Scientist: The target is a STAS/SEC14 domain-containing protein from Pontibacter.

Its sequence is: MKLPFRADSETEKVLENKLVTIVYAPAESCILLKWKRQIDLQERKETFLWAYHFSKERKVRNWLIDDEEIYIITSEEKRWVENEWTQIVADSGIEKIAVYLPEEAYNAIQTNTEFTRKAQQNYKHHGKTEHEVFTDYETAMLWLRS

The starting minibinder is: SAEEEEARFRYRIRRMREAIAAAHEAGNYSLERELAEGLVKWLPYVRRRRRIVAFAAKQGLPLPPLGQ

Co-folded model of the target and the binder:
Amino acid sequence: MKLPFRADSETEKVLENKLVTIVYAPAESCILLKWKRQIDLQERKETFLWAYHFSKERKVRNWLIDDEEIYIITSEEKRWVENEWTQIVADSGIEKIAVYLPEEAYNAIQTNTEFTRKAQQNYKHHGKTEHEVFTDYETAMLWLRS
Amino acid sequence: SAEEEEARFRYRIRRMREAIAAAHEAGNYSLERELAEGLVKWLPYVRRRRRIVAFAAKQGLPLPPLGQ
Repeated sequence: MKLPFRADSETEKVLENKLVTIVYAPAESCILLKWKRQIDLQERKETFLWAYHFSKERKVRNWLIDDEEIYIITSEEKRWVENEWTQIVADSGIEKIAVYLPEEAYNAIQTNTEFTRKAQQNYKHHGKTEHEVFTDYETAMLWLRS
Repeated sequence: SAEEEEARFRYRIRRMREAIAAAHEAGNYSLERELAEGLVKWLPYVRRRRRIVAFAAKQGLPLPPLGQ
């Protein structure tokens, strides 16, 4: 798996299962959360809540979420993000969440663009966590480090 | 390149169809439906992009960015 962290940064694979790989880079105060396949609400909740607790314990400030293998975000996932997740994140110490989408997915999914903008407003409403979407890993990492 | 872009479209279409089948096999019919609807909504975009690529090739023009 290609890692977005500096070549000399130590990393630790903190979760590996059939759904996801999570890699922690302590010097960058960052996790990479890379989905391995399409998921549903329960799978998202379990993974995000695990990563939230990990982030509180280790004082992780930055998330990079790789959605390359996510083809849709279900209606119930969108509702959970809007109604519950953005409030949970506000209490977390997480400062920036970057989402990577491949370019062909980003331009093809107009409803995801509306969802992304609404999610950004909800994050700002409940706390200081910033949320942005990128089609390039290097740009996402530059933003997270800024 | 045009060839790399087409390969990415073919890959994503195949993966979406695989995800639809997997959702069906798991009895997750709500997910199956939303995936299928997503594919149906995305395919017109792919078709339009393929026409743009074909036109640029005929005219000897560089490919415009995917965001156009």

All structures and binding effects discussed here are predicted, not measured.

What does the first step, F55E+L66Y, do to the binder?

Colleague: It is predicted to boost binding and becomes the incumbent, the design that new mutations build on. In the binder's tail loop, L66 rests against target E103, while the larger tyrosine covers E104 as well. Binder Y45 loses its contact with target N107. Position 55, on helix 2, has no lasting target contact either way, so tyrosine seems the likelier contributor, though neither mutation is tested alone.

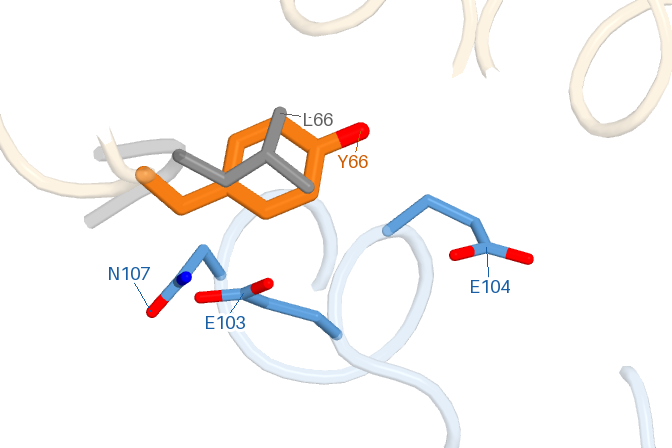
L66Y is shown by target E103, E104 and N107, with the old side chain gray, the new one orange and target residues blue. Only one of the repeated predictions is pictured each time, with dashes for its possible hydrogen bonds; the text follows the consensus of the predictions, so the two can differ.

Scientist: What happens with L31I+Y66E?

Colleague: Computed binding goes down sharply. Binder L31, on helix 2, only grazes the target loops around Q38 and I72, while Y66 lies against target E103 and E104. A glutamate there might be repelled by those acids, but the variant has no reliable placement to confirm it.

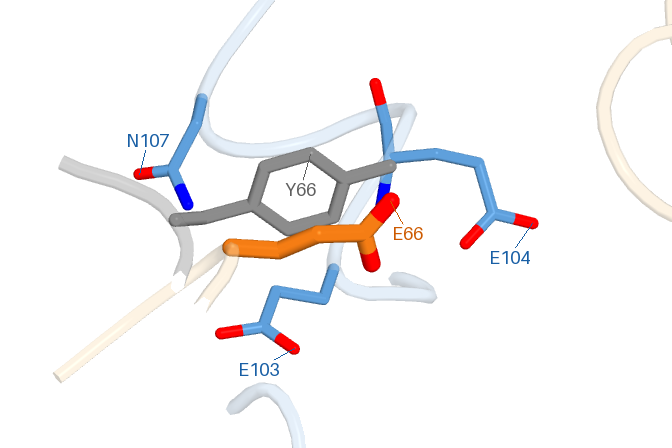
Y66E is overlaid on the incumbent's pose beside target E103, E104 and N107.

Scientist: And L31F+E34L?

Colleague: That pair is far inferior by the score. Binder E34, also on helix 2, sits against target I72 and T74 and hydrogen-bonds to the backbone and side chain of S75. Leucine's side chain cannot make those bonds, and phenylalanine may crowd position 31. Both ideas are inferences, since the new binding mode is uncertain.

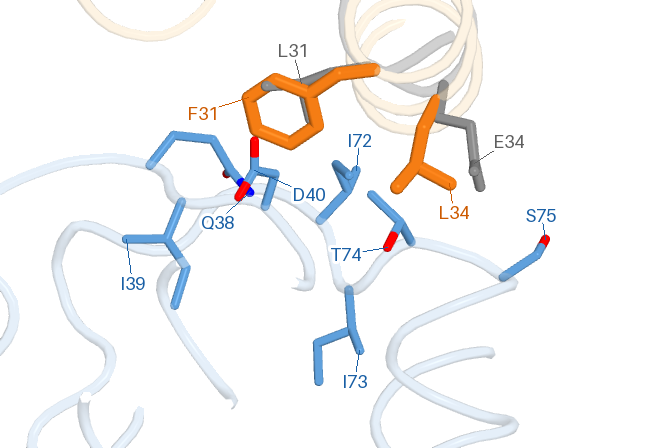
L31F+E34L is overlaid on the incumbent's pose near target Q38, I72, T74 and S75.

Scientist: How does L31E+Y66E fare?

Colleague: It is predicted to diminish binding greatly, and no dependable complex emerges. In the incumbent's arrangement, it would put new negative charges near target D40 and near target E103 and E104. Repulsion is plausible, though Y66E again comes with a change at 31, so its own cost is unknown.

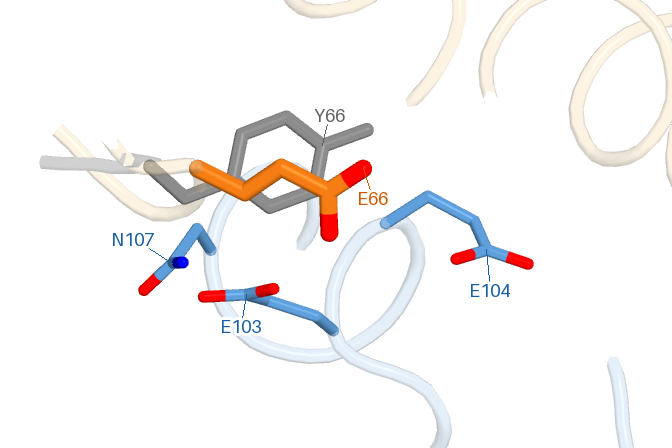
Y66E from this variant is superimposed on the incumbent's pose by target E103, E104 and N107.

Scientist: What about F9L+L35Y?

Colleague: This is computed to be strongly unfavorable. Binder F9, on helix 1, leans on target E104, and L35, on helix 2, nestles against target Q38 and I72. Leucine offers less surface at 9, and tyrosine may be too bulky at 35, but the variant's own contacts are unresolved.

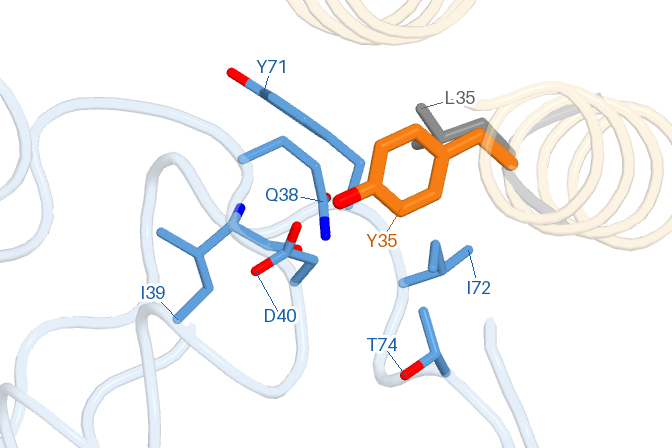
L35Y is placed on the incumbent's pose among target Q38, Y71 and I72.

Scientist: Where does E34Q+L35W lead?

Colleague: Computed binding goes far down, without a trustworthy pose. Glutamine loses the charge of binder E34 but could in principle still hydrogen-bond to target S75. Tryptophan asks for much more room than leucine beside target Q38 and I72, which makes crowding a reasonable suspicion.

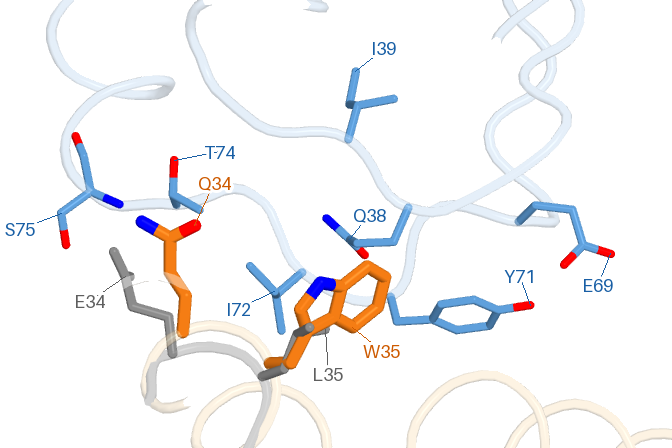
E34Q+L35W is overlaid on the incumbent's pose near target Q38, I72, T74 and S75.

Scientist: What comes of N28E+L35F?

Colleague: It is much inferior by the score, and its placement is doubtful. N28, in the loop between the binder's helices, hydrogen-bonds to target D40, and glutamate would trade that donor for a like charge. Phenylalanine replaces the leucine against target Q38 and I72. All three aromatics at 35 fare badly, suggesting limited space, although each has a companion mutation.

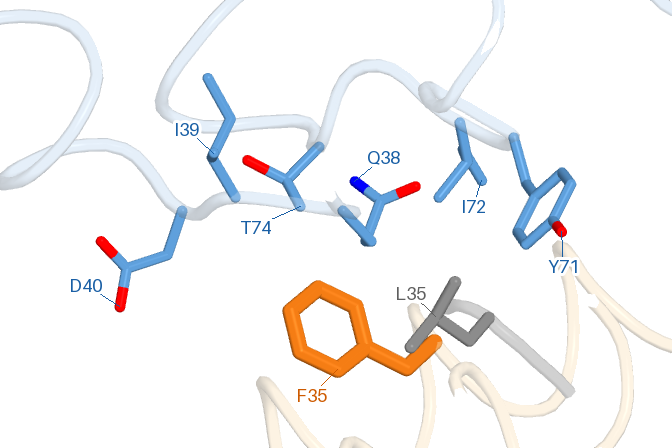
L35F appears with target Q38, D40, Y71 and I72.

Scientist: On helix 1, what does R8M+Y11I do?

Colleague: It is predicted to diminish binding severely. Binder R8 forms a salt bridge with target E104, and binder Y11 hydrogen-bonds to target E69. Methionine and isoleucine supply neither the charge nor the hydroxyl, which may be why the variant finds no convincing position on the target.

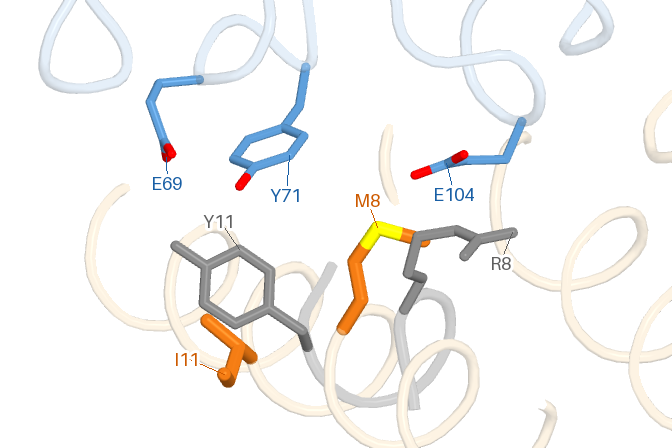
R8M+Y11I is shown with target E69, Y71 and E104.

Scientist: And R8P+R15A?

Colleague: That step is computed to be very unfavorable, with no clear binding mode. It removes the arginines that pair with target E104 and E69, along with binder R15's packing against target Y71. Proline also lacks a backbone hydrogen-bond donor and could distort helix 1.

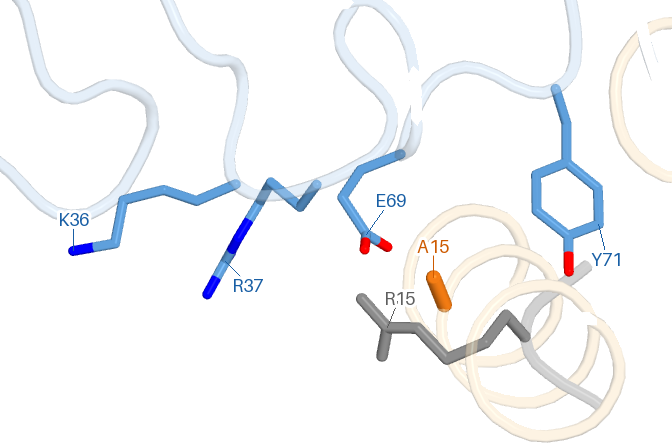
R15A is shown near target K36, R37, E69 and Y71.

Scientist: How about W42H+G67T?

Colleague: Computed binding goes down steeply. Binder W42, on helix 2, rests on target A108, while G67 in the tail just brushes target N107. The smaller, more polar histidine may suit alanine's methyl group poorly, and threonine may restrict the tail. The complex is too uncertain to tell.

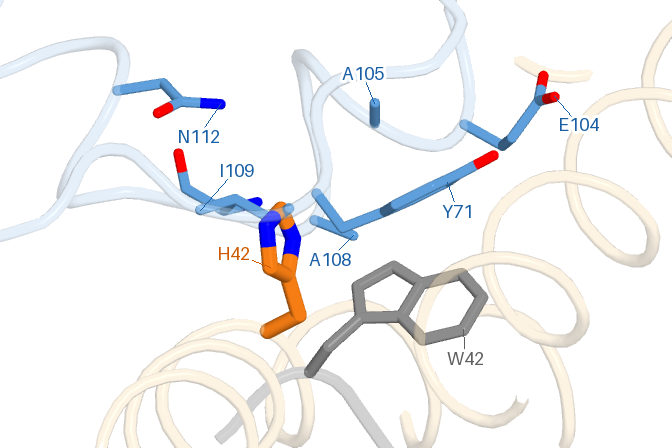
W42H is superimposed on the incumbent's pose near target E104, A105 and A108.

Scientist: What is the result of E34S+Y66N?

Colleague: By the score it is far inferior. The short serine only skims target I72, giving up glutamate's packing on target T74 and its hydrogen bonds to S75. Binder N66 makes a backbone hydrogen bond to target N107 but loses tyrosine's coverage of target E103 and E104. The binder shifts, perhaps because separate anchors loosen together.

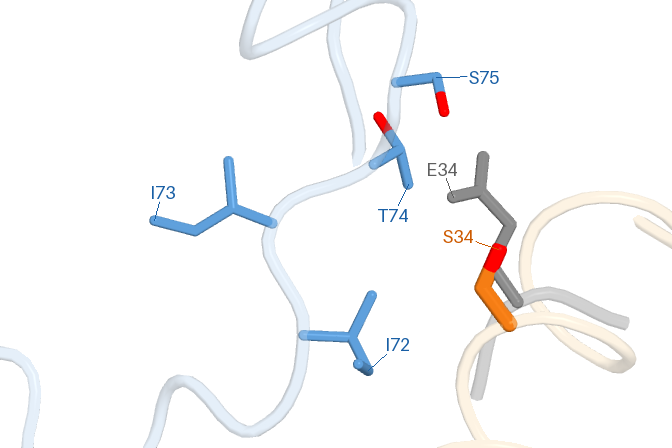
E34S is shown beside target I72, I73, T74 and S75.

Scientist: What does K41Q+K58R give?

Colleague: Computed binding goes up, and both mutations join F55E+L66Y in the incumbent. Neither of these helix 2 lysines holds a stable target contact. Afterward, Q41 lightly touches target N107, and R58 still has no regular partner there. The contacts do not explain the gain.

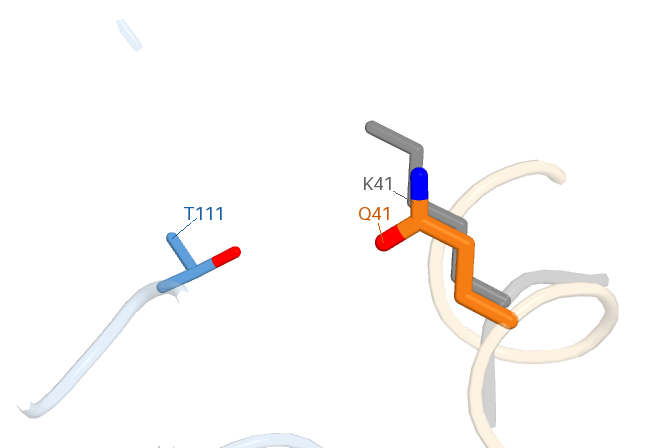
K41Q is shown with target T111.

Scientist: From that incumbent, what about L31Y+G67F?

Colleague: It is computed to be highly unfavorable. Where binder L31 made only glancing contact, tyrosine hydrogen-bonds to the backbone of target I39 and presses against I39, D40 and T74. Binder F67 adds a backbone hydrogen bond to target E103, and binder A19 and E34 gain packing on target Q38 and S75, respectively.

However, binder N28 loses its hydrogen bond to target D40, and target E104 loses both packing from binder R8 and its backbone bond to binder W42. The new contacts may come at the expense of more useful ones.

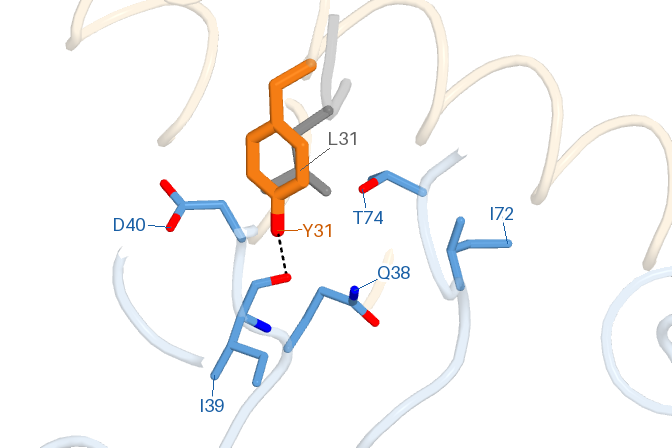
L31Y is shown among target Q38, I39, D40, I72 and T74.

Scientist: How does R12Q+R15V turn out?

Colleague: It is predicted to diminish binding by a wide margin, leaving the pose unsettled. Both binder arginines lie against target Y71, with R12 also reaching target A105 and R15 forming a salt bridge to target E69. Shorter, neutral residues probably sacrifice both reach and attraction to this acidic surface.

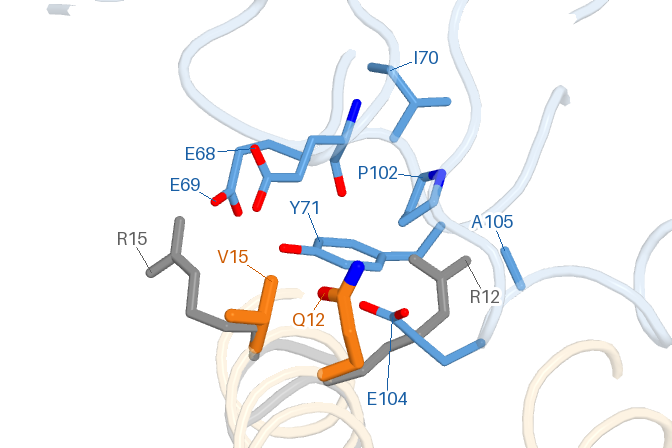
R12Q+R15V is overlaid on the incumbent's pose near target E69, Y71 and A105.

Scientist: And R8Y+R12V?

Colleague: Computed binding goes down heavily. Tyrosine contacts target P102 and E104 but cannot keep the salt bridge, while valine retains target Y71 and loses A105. Binder E34 and W42 gain packing on target S75 and A105, respectively, yet the hydrogen bonds from binder N28 to target D40 and from binder W42 to the target E104 backbone disappear. Packing seems a poor substitute for these polar interactions.

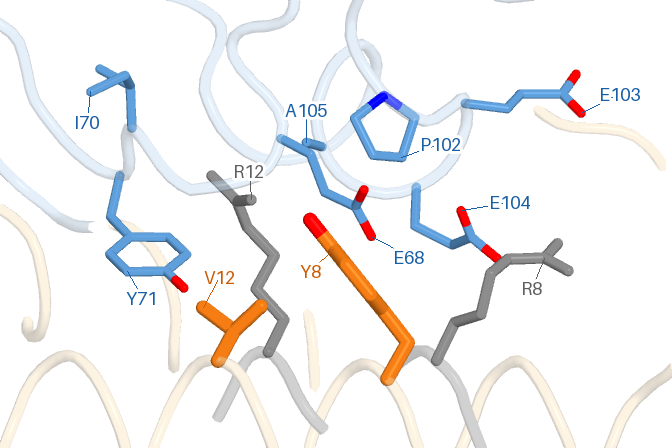
R8Y+R12V is shown with target Y71, P102, E104 and A105.

Scientist: What happens with W42F+Y45F?

Colleague: It is superior by the score and becomes the incumbent. Binder W42 touches target N107 and hydrogen-bonds to the E104 backbone, whereas F42 sits on target A108. At binder position 45, the ring moves from target Y106 and N107 to N107 and A108. Binder R12 also gains a hydrogen bond to the backbone of target I70. Nonpolar rings may fit better around the small alanine, though the two mutations cannot be judged separately.

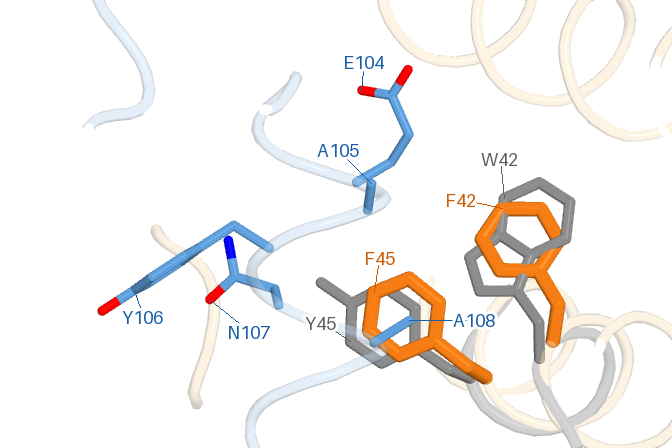
W42F+Y45F is shown beside target E104, Y106, N107 and A108.

Scientist: Which design is best overall?

Colleague: The one carrying K41Q+W42F+Y45F+F55E+K58R+L66Y. It is far superior to the start by the score, and its interface is predicted with confidence.

Its sequence is: SAEEEEARFRYRIRRMREAIAAAHEAGNYSLERELAEGLVQFLPFVRRRRRIVAEAARQGLPLPPYGQ

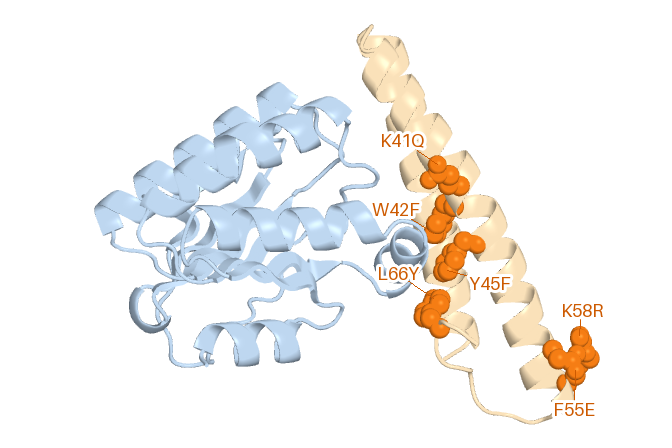
The whole final complex shows the target in pale blue and the binder in pale orange, with side chains that differ from the start as orange spheres.

Scientist: So what does this target want from a binder?

Colleague: On helix 1, the predictions favor long, positive side chains: R8 for target E104, R12 for target I70, Y71 and A105, and R15 for target E69 and Y71. Binder Y11 adds a hydrogen bond to target E69, while binder F9, M16 and A19 provide packing.

Against the target's loops, they favor a hydrogen-bond donor at binder 28 for target D40, an acceptor with glutamate's reach at 34 for target S75, and leucines at 31 and 35 near target Q38. Along the target helix spanning E103 to A108, they favor aromatic rings, as in binder F42, F45 and Y66.

They disfavor removing the arginines at 8, 12 and 15, placing acids near target D40, E103 or E104, and putting aromatics at 31 or 35. Because every step pairs two mutations, each preference at a single position remains an inference.